Biochemist: The target is a bacterial protein of the nuclear transport factor 2 family, with this sequence: MSNKEVAKKYIEFFCSGEIEKLSVLLSPDLFFSGTFFIFHSAKEYLDNLRKNPPEKCNHKIISITENEDSIAIFYEYQKPEKTLPVAQLFKIKNQKIQEVLLVFDGRVLT

The starting design is a 76-residue minibinder: SNEALLRRIQREFPEAVAFAREQHAKPSESSAPALAQLERLKAFIARNLSRFEPNPEQYRKAKEILDDVKIILALQ

Computed backbone of the complex, before any changes:
């Protein structure tokens, strides 16, 4: 799998609620910088995700851009009452996600 | 009263969001306290949601906050 395919699979598994399939894509040393929370390992991130699992939703990829080091995906996280634009920057090595920066506009949640 | 319960939920949500943002500004520190606060709020709303069913407006307001808390906890 290409790095782009790994990143797309992460979003697919997240939006479908397939946490264990998502877990296979993560480096144990994952650094996850979210909009509200920071996680310093895959274990820390997955413990939260299993405790607070995402509800199934649709998604629509708007744009994918990549360079040597990273992949940036802009997509819509589609809930029945809200569509939330999300941007995620991935750093991937050996088909495992090493770093994530996730940004979304929290004002949409008021 | 149900009115007072809803007002408490409506107050506690922005307080929990503000706390999470404050903790996020300190990236070397754990997110665990902010996560725990939002998780407690989620559980509190979920536990009490059925009490609002007789008043559709109160129910919708409480449900919206619950859904927003869930989104924050999932997307992060």
């Amino acid at each position: 799998m290409s790095n782009k395919e790994v990143a797309k699979k992460y979003i697919e598994f997240f939006c479908s609620g397939e946490i264990e399939k998502l877990s296979v894509l993560l480096s144990p040393d994952l650094f996850f910088s979210g909009t509200f929370f920071i996680f310093h390992s895959a274990k820390e991130y997955l413990d939260n995700l299993r405790k607070n699992p995402p509800e199934k939703c649709n998604h629509k990829i708007i744009s994918i851009t990549e360079n040597e080091d990273s992949i940036a995906i802009f997509y819509e996280y589609q809930k029945p009452e809200k569509t939330l634009p999300v941007a995620q920057l991935f750093k991937i090595k050996n088909q495992k996600i090493q770093e994530v920066l996730l940004v979304f506009d929290g004002r949409v949640l008021t | 009263s149900n009115e007072a319960l809803l007002r408490r939920i409506q107050r506690e949500f922005p307080e929990a969001v503000a706390f999470a943002r404050e903790q996020h500004a300190k990236p070397s520190e754990s997110s665990a306290p902010a996560l725990a606060q939002l998780e407690r709020l989620k559980a509190f709303i979920a536990r009490n949601l059925s009490r609002f069913e007789p008043n559709p407006e109160q129910y919708r307001k409480a449900k919206e906050i619950l859904d927003d808390v869930k989104i924050i906890l999932a997307l992060q």

What does the site look like?

Structural biologist: It centres on the target's aromatic loop, with F36, F37 and F39, which all three binder helices touch. The target also offers a polar patch at N48, K51 and N52, and hydrophobic surface at F14, Y77, F104 and L109. All structures and outcomes here are computed, and none is confirmed by experiment.

Biochemist: Call the best design at each point the parent sequence. If the binder carries H24R, does binding get stronger?

Structural biologist: Yes, it is predicted to. In helix 1, histidine hydrogen-bonds to the target's G34 backbone and lies against F36, F37 and I38. The longer arginine keeps all that, touches target T35 and bonds to S33, which plausibly explains the gain. H24R is carried forward.

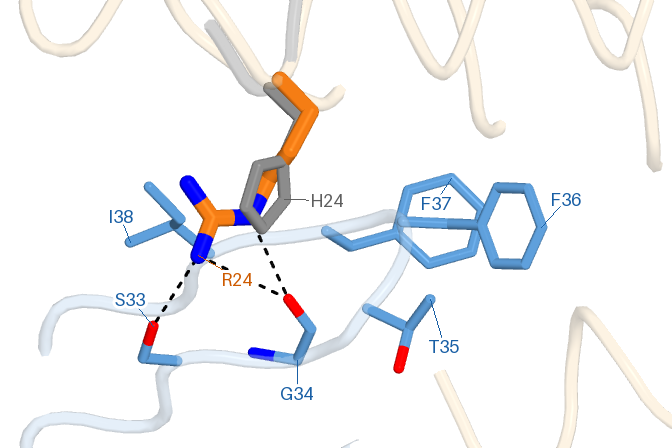
H24R beside target S33 through I38, with the old side chain gray, the new one orange and the target's residues blue. Only one of the repeated predictions is pictured each time, with dashes for its possible hydrogen bonds; the description keeps to bonds found in a majority of the models.

Biochemist: Is K42H with Q76E better, worse or a tie?

Structural biologist: Worse, by prediction. In helix 2, histidine loses lysine's hydrogen bond to target N52. At the binder's tip, glutamate leaves glutamine's place against target F39 and Y45 for T35, L102 and F104. Either mutation could be responsible.

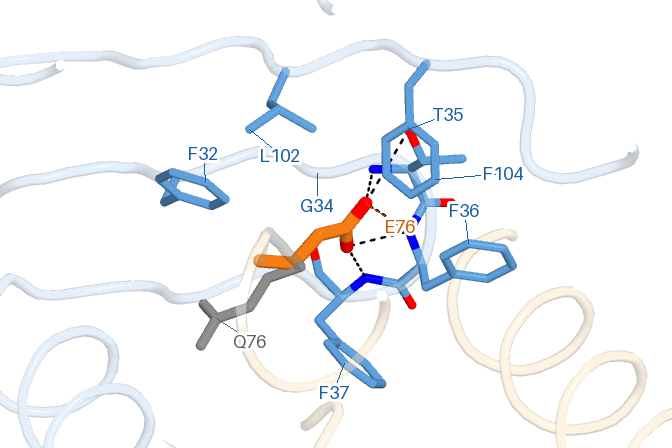
Q76E with target F32, G34 through F37, L102 and F104.

Biochemist: What does E39L do to affinity?

Structural biologist: It lowers predicted affinity sharply. The helix 2 glutamate forms a salt bridge with target K51 and a hydrogen bond with N52. Leucine can make neither, a likely reason this design cannot be placed reliably on the target.

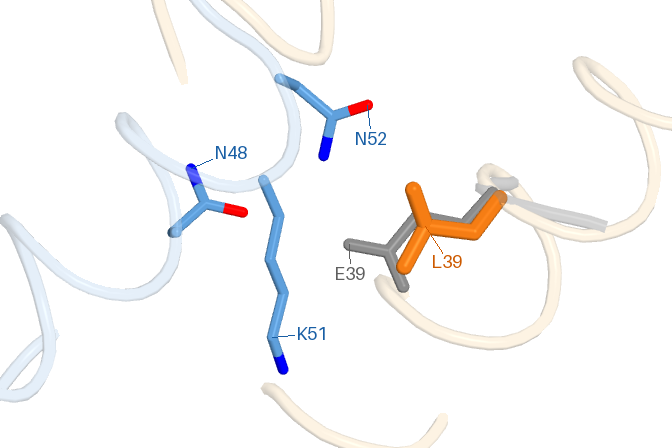
E39L with target N48, K51 and N52.

Biochemist: Which binds more tightly, A34L or the parent sequence?

Structural biologist: The parent sequence, by a wide predicted margin. This helix 2 alanine only grazes target F37. There may be no room for leucine, although the variant's position is too uncertain to show a clash.

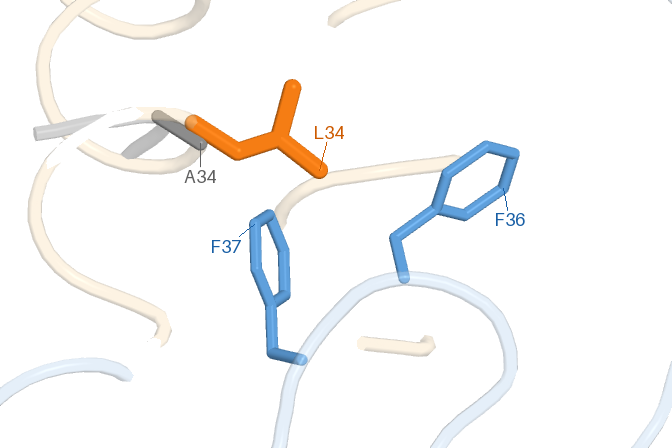
A34L with target F36 and F37.

Biochemist: Would K42D with D67K hurt binding?

Structural biologist: Yes, the pair is predicted to hurt badly. Aspartate loses the bond to target N52. In helix 3, lysine removes a negative charge near target E81 but hardly reaches that residue. The binder shifts, and its K70 loses a salt bridge to target E55.

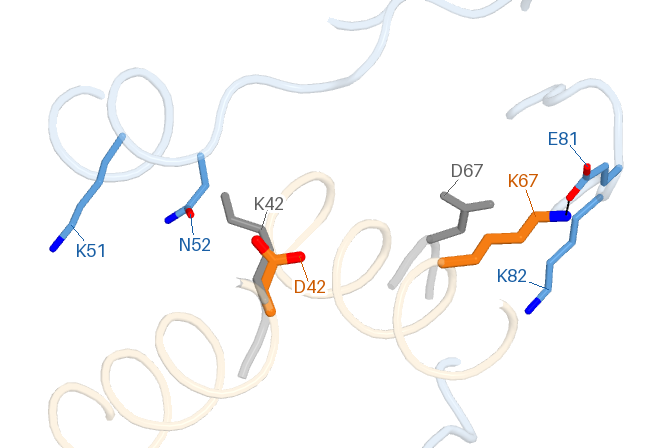
D67K and K42D with target K51, N52, E81 and K82.

Biochemist: Does A20M strengthen binding?

Structural biologist: No, modelled binding is far weaker. The helix 1 alanine rests against target F36, whereas methionine only brushes F36 and T110. Binder F13 and V17 lose their contacts while F19 meets the target's loop, suggesting that the extra bulk displaces the helix.

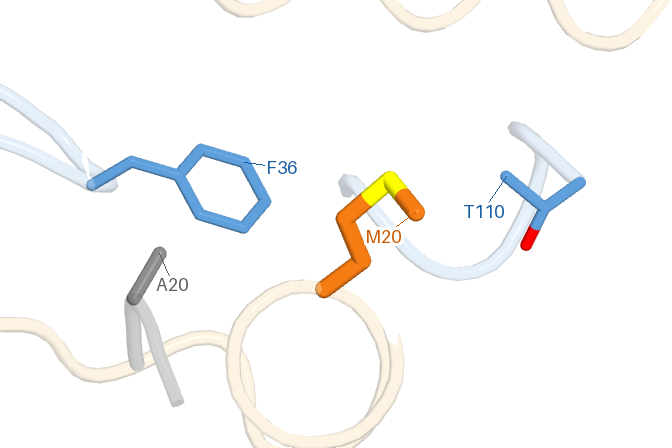
A20M with target F36 and T110, the old binder laid onto the new pose.

Biochemist: Better, worse or a tie for L35K with I71R?

Structural biologist: Far worse in the prediction, with no dependable binding arrangement. Binder L35 normally covers target F37 and F39, while I71 in helix 3 meets target Y77, K79, L84 and L109. Charges probably suit these packed positions poorly, but the two effects cannot be separated.

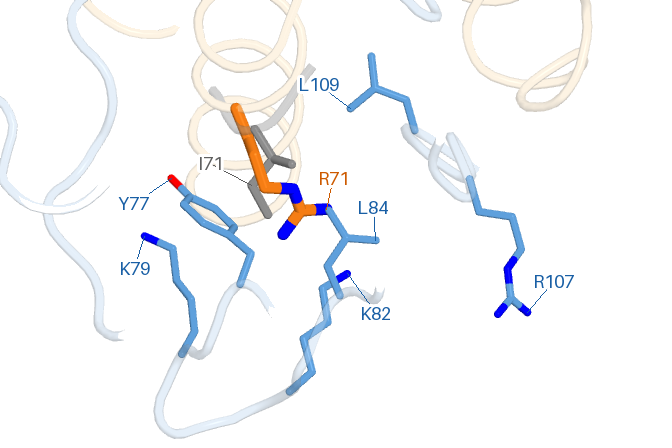
I71R with target Y77, K79, K82, L84, R107 and L109.

Biochemist: How does D67N affect affinity?

Structural biologist: Predicted affinity holds steady. Asparagine replaces a like-charge encounter with target E81 by a hydrogen bond. That looks favorable, so the contacts don't explain the tie. The parent sequence stays.

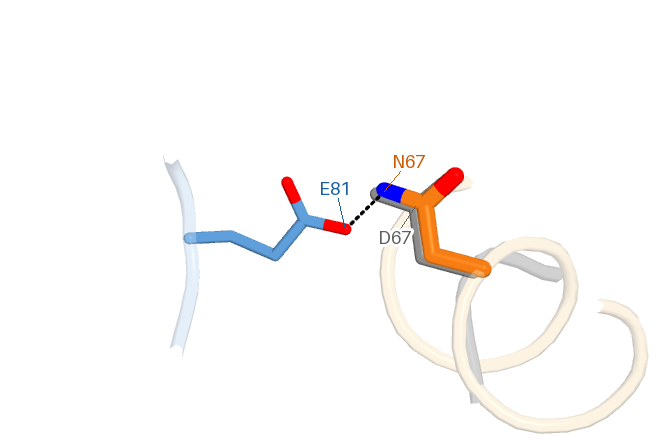
D67N with target E81.

Biochemist: Compare R24K with the parent sequence: which holds more tightly?

Structural biologist: Neither; they are predicted to be about equivalent. Lysine loses contact with target T35 but keeps the bonds to S33 and the G34 backbone. Either long, positive side chain seems to serve, and arginine stays.

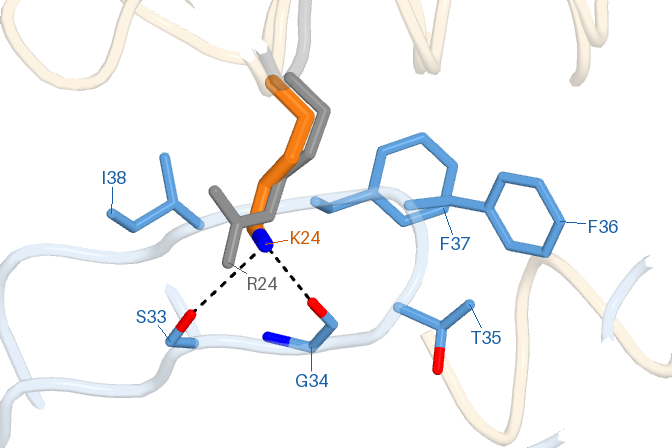
R24K with target S33 through I38.

Biochemist: Would E39Y hurt?

Structural biologist: Yes, it is expected to hurt greatly, and no trustworthy placement emerges. Tyrosine could in principle hydrogen-bond to target N52 as glutamate does, but it is bulky and lacks the charge to pair with K51.

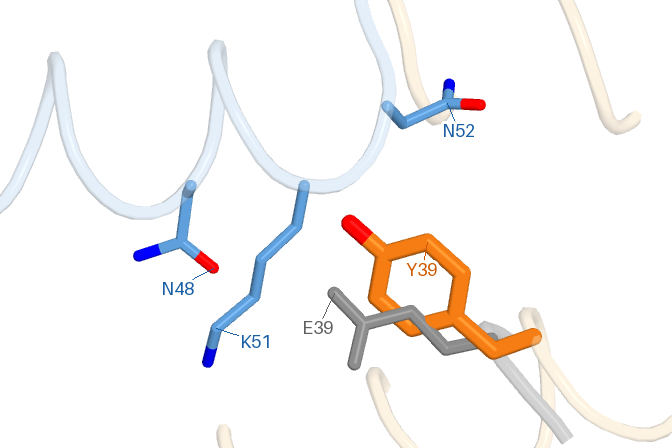
E39Y with target N48, K51 and N52.

Biochemist: If the binder carries A74L, is binding stronger?

Structural biologist: No, it is predicted to weaken. The helix 3 alanine touches target P54, and leucine adds F14 and Y77. However, binder F13 and V17 come away from the target, so the local gain may cost packing along helix 1.

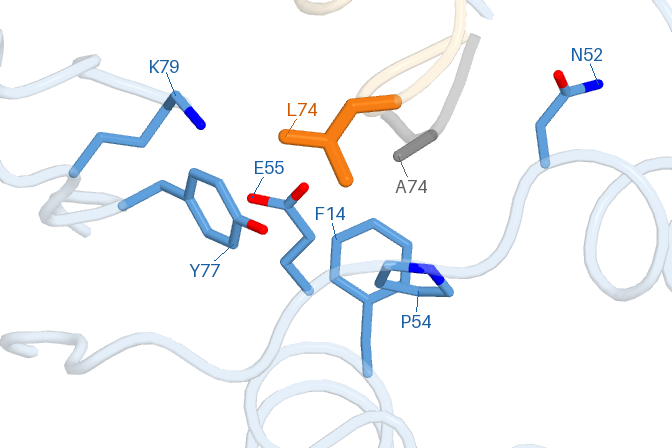
A74L with target F14, N52, P54, E55, Y77 and K79.

Biochemist: How would you tag D68N: better, worse or tie?

Structural biologist: Better, as computed. The helix 3 aspartate forms a salt bridge with target K82 and touches L109. Asparagine hydrogen-bonds to K82 and also to the L109 backbone. Its amide can donate a hydrogen bond, unlike the carboxylate, which may be the advantage. D68N joins the parent sequence.

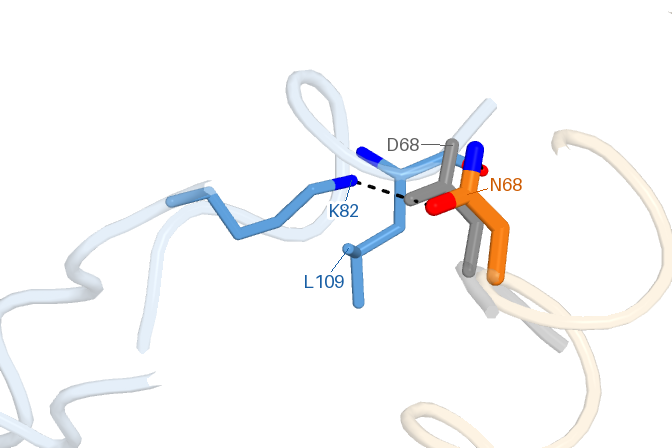
D68N with target K82 and L109.

Biochemist: What do D67E and Q76K together do to affinity?

Structural biologist: They raise predicted affinity. Binder D67 has no stable contact in this parent sequence, whereas glutamate reaches target K79 for a salt bridge, despite nearby E55 and E81. At the tip, lysine retains glutamine's packing and backbone bonds, adds target F32 and L49, and bonds to N48 and the F37 backbone. Neither mutation can take sole credit, and both are carried forward.

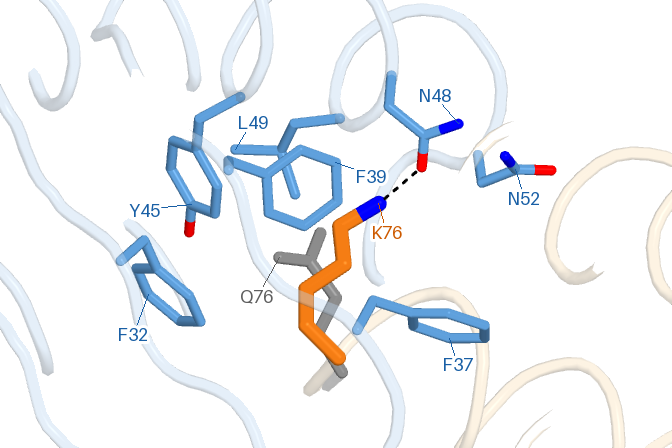
Q76K with target F32, F37, F39, Y45, N48, L49 and N52.

Biochemist: Which is tighter, R24Y or the parent sequence?

Structural biologist: The parent sequence is predicted to be far tighter. Tyrosine merely skims target T35, giving up arginine's bonds to S33 and G34 and its packing along the loop. A rigid ring probably cannot follow the same path.

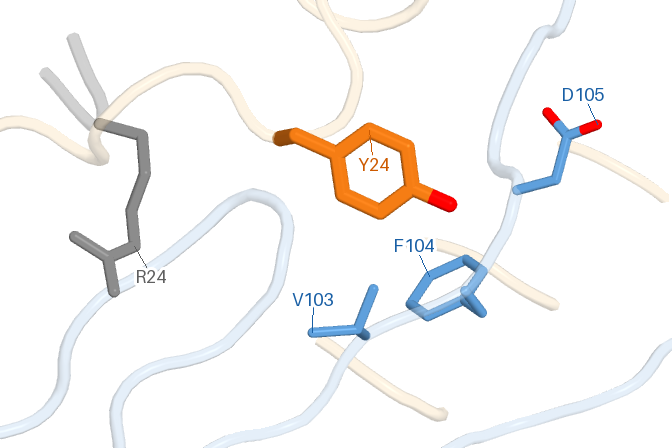
R24Y with target V103, F104 and D105, the old binder laid onto the new pose.

Biochemist: Would I71L with K76H hurt binding?

Structural biologist: Yes, that is the prediction. Leucine keeps most of isoleucine's partners but loses target K82. Histidine preserves the tip's hydrogen bonds but loses target L49, and binder E39 loses its bond to target N48. Any of these losses might contribute.

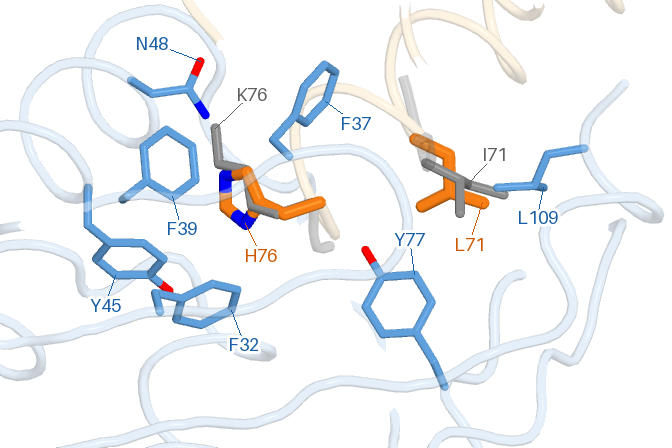
K76H and I71L with target F32, F37, F39, Y45, N48, Y77 and L109.

Biochemist: Does L75Y make binding stronger?

Structural biologist: No, computed binding weakens. Near the end of helix 3, leucine nestles against target F14, Y77 and F104. Tyrosine adds target V86 and L102 and bonds to the target's own Y75. But binder R21 leaves target F36 and binder E39 releases target N48, so fitting the ring may disturb the wider interface.

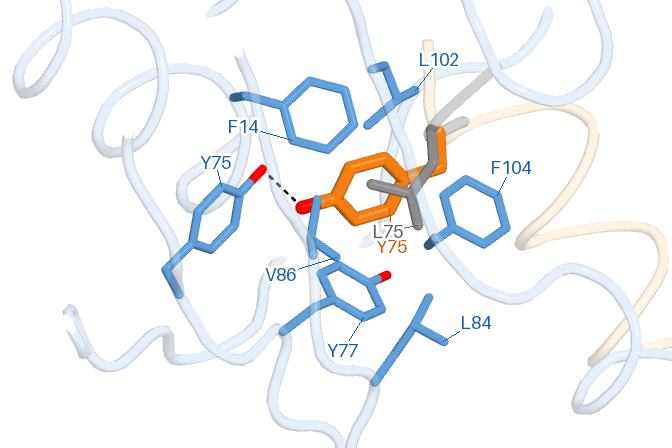
L75Y with target F14, Y75, Y77, L84, V86, L102 and F104.

Biochemist: Is F13H with L38V better, worse or a tie?

Structural biologist: Far worse by prediction, and where the binder sits is unresolved. In helix 1, F13 covers target L109 and T110; in helix 2, L38 presses against target F37. Both mutations reduce hydrophobic surface, and either might account for the loss.

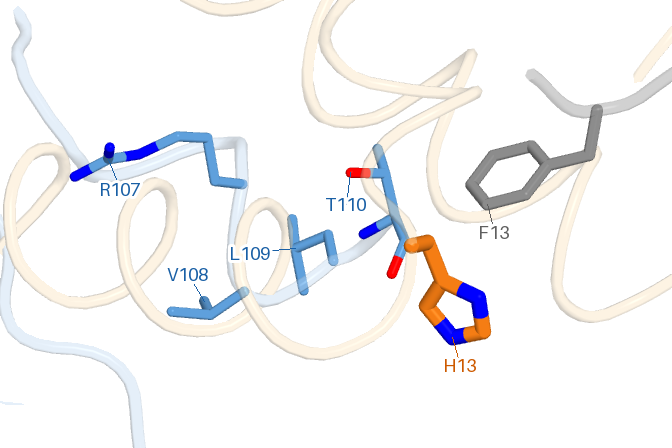
F13H with target R107 through T110, the variant laid onto the earlier design's pose.

Biochemist: What does E39G do to affinity?

Structural biologist: It greatly lowers modelled affinity. Glycine gives up the links to target N48, K51 and N52, and may also loosen helix 2. Helix 1 contacts rearrange too, with binder F13 leaving target L109 and T110.

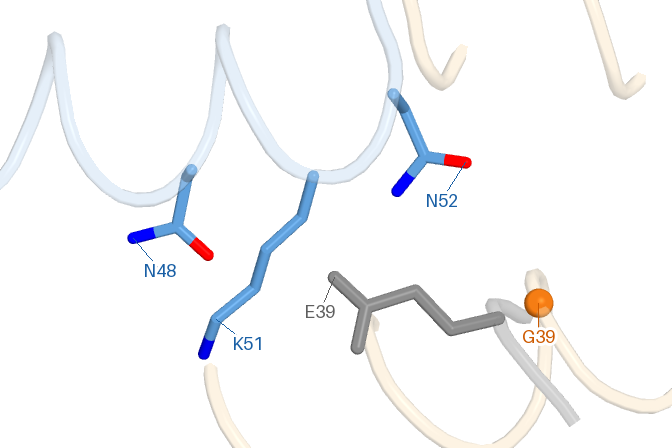
E39G with target N48, K51 and N52.

Biochemist: Which binds more tightly, F13R with A74G or the parent sequence?

Structural biologist: The prediction strongly favors the parent sequence and leaves the variant's placement uncertain. Arginine puts a charge where phenylalanine meets target L109 and T110, while glycine removes the methyl group against target P54 and may fray helix 3. Their separate costs are unknown.

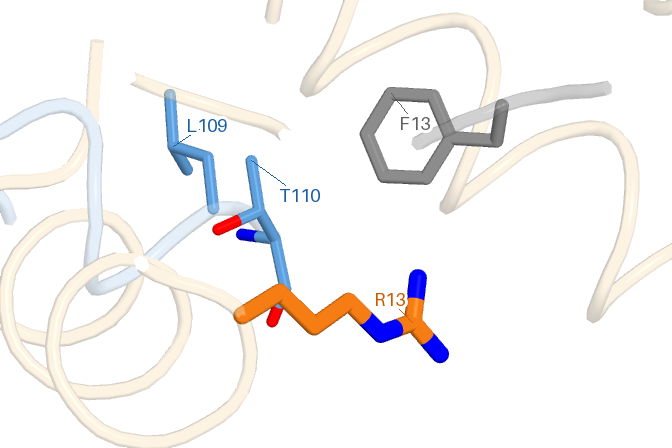
F13R with target L109 and T110, the variant laid onto the earlier design's pose.

Biochemist: Which design is best overall?

Structural biologist: The one carrying H24R, D67E, D68N and Q76K. It ranks far above the start in predicted binding, and its interface is modelled with confidence: SNEALLRRIQREFPEAVAFAREQRAKPSESSAPALAQLERLKAFIARNLSRFEPNPEQYRKAKEILENVKIILALK

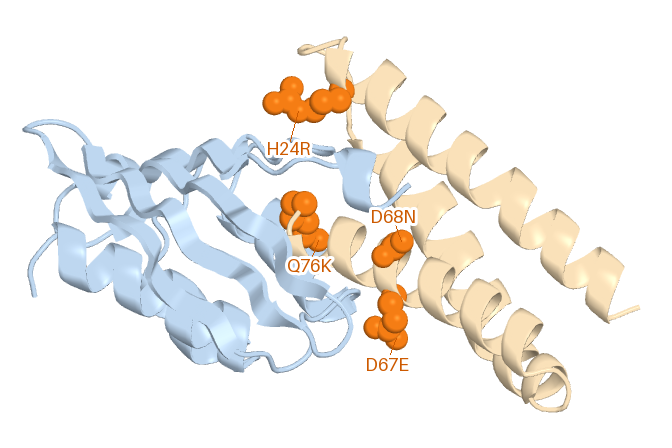
The whole final complex, with the target pale blue, the binder pale orange and the side chains that differ from the start as orange spheres.

Biochemist: So what does this target want from a binder?

Structural biologist: The predictions favor hydrophobic packing bordered by well-placed polar groups. Binder L35, L38, I72 and L73 surround target F37, binder F13 and I71 cover target L109, and binder L75 meets target F14, Y77 and F104.

Among the binder's polar positions, they favor arginine or lysine at 24 to reach target S33 and G34, glutamate at 39 for target K51 and N52, and asparagine at 68 for target K82 and the L109 backbone. Lysine at 42, glutamate at 67 and lysine at 76, whose backbone pairs with the target's loop, are also favored, though only on evidence from paired mutations.

They argue against losing the glutamate at binder position 39, enlarging the alanines at 20, 34 and 74, or putting tyrosine at 24 or 75. Paired mutations that shrink or charge the hydrophobic contacts also fare poorly. Extra contacts alone are not enough: larger side chains at 74 and 75 touch more of the target, yet predicted binding falls.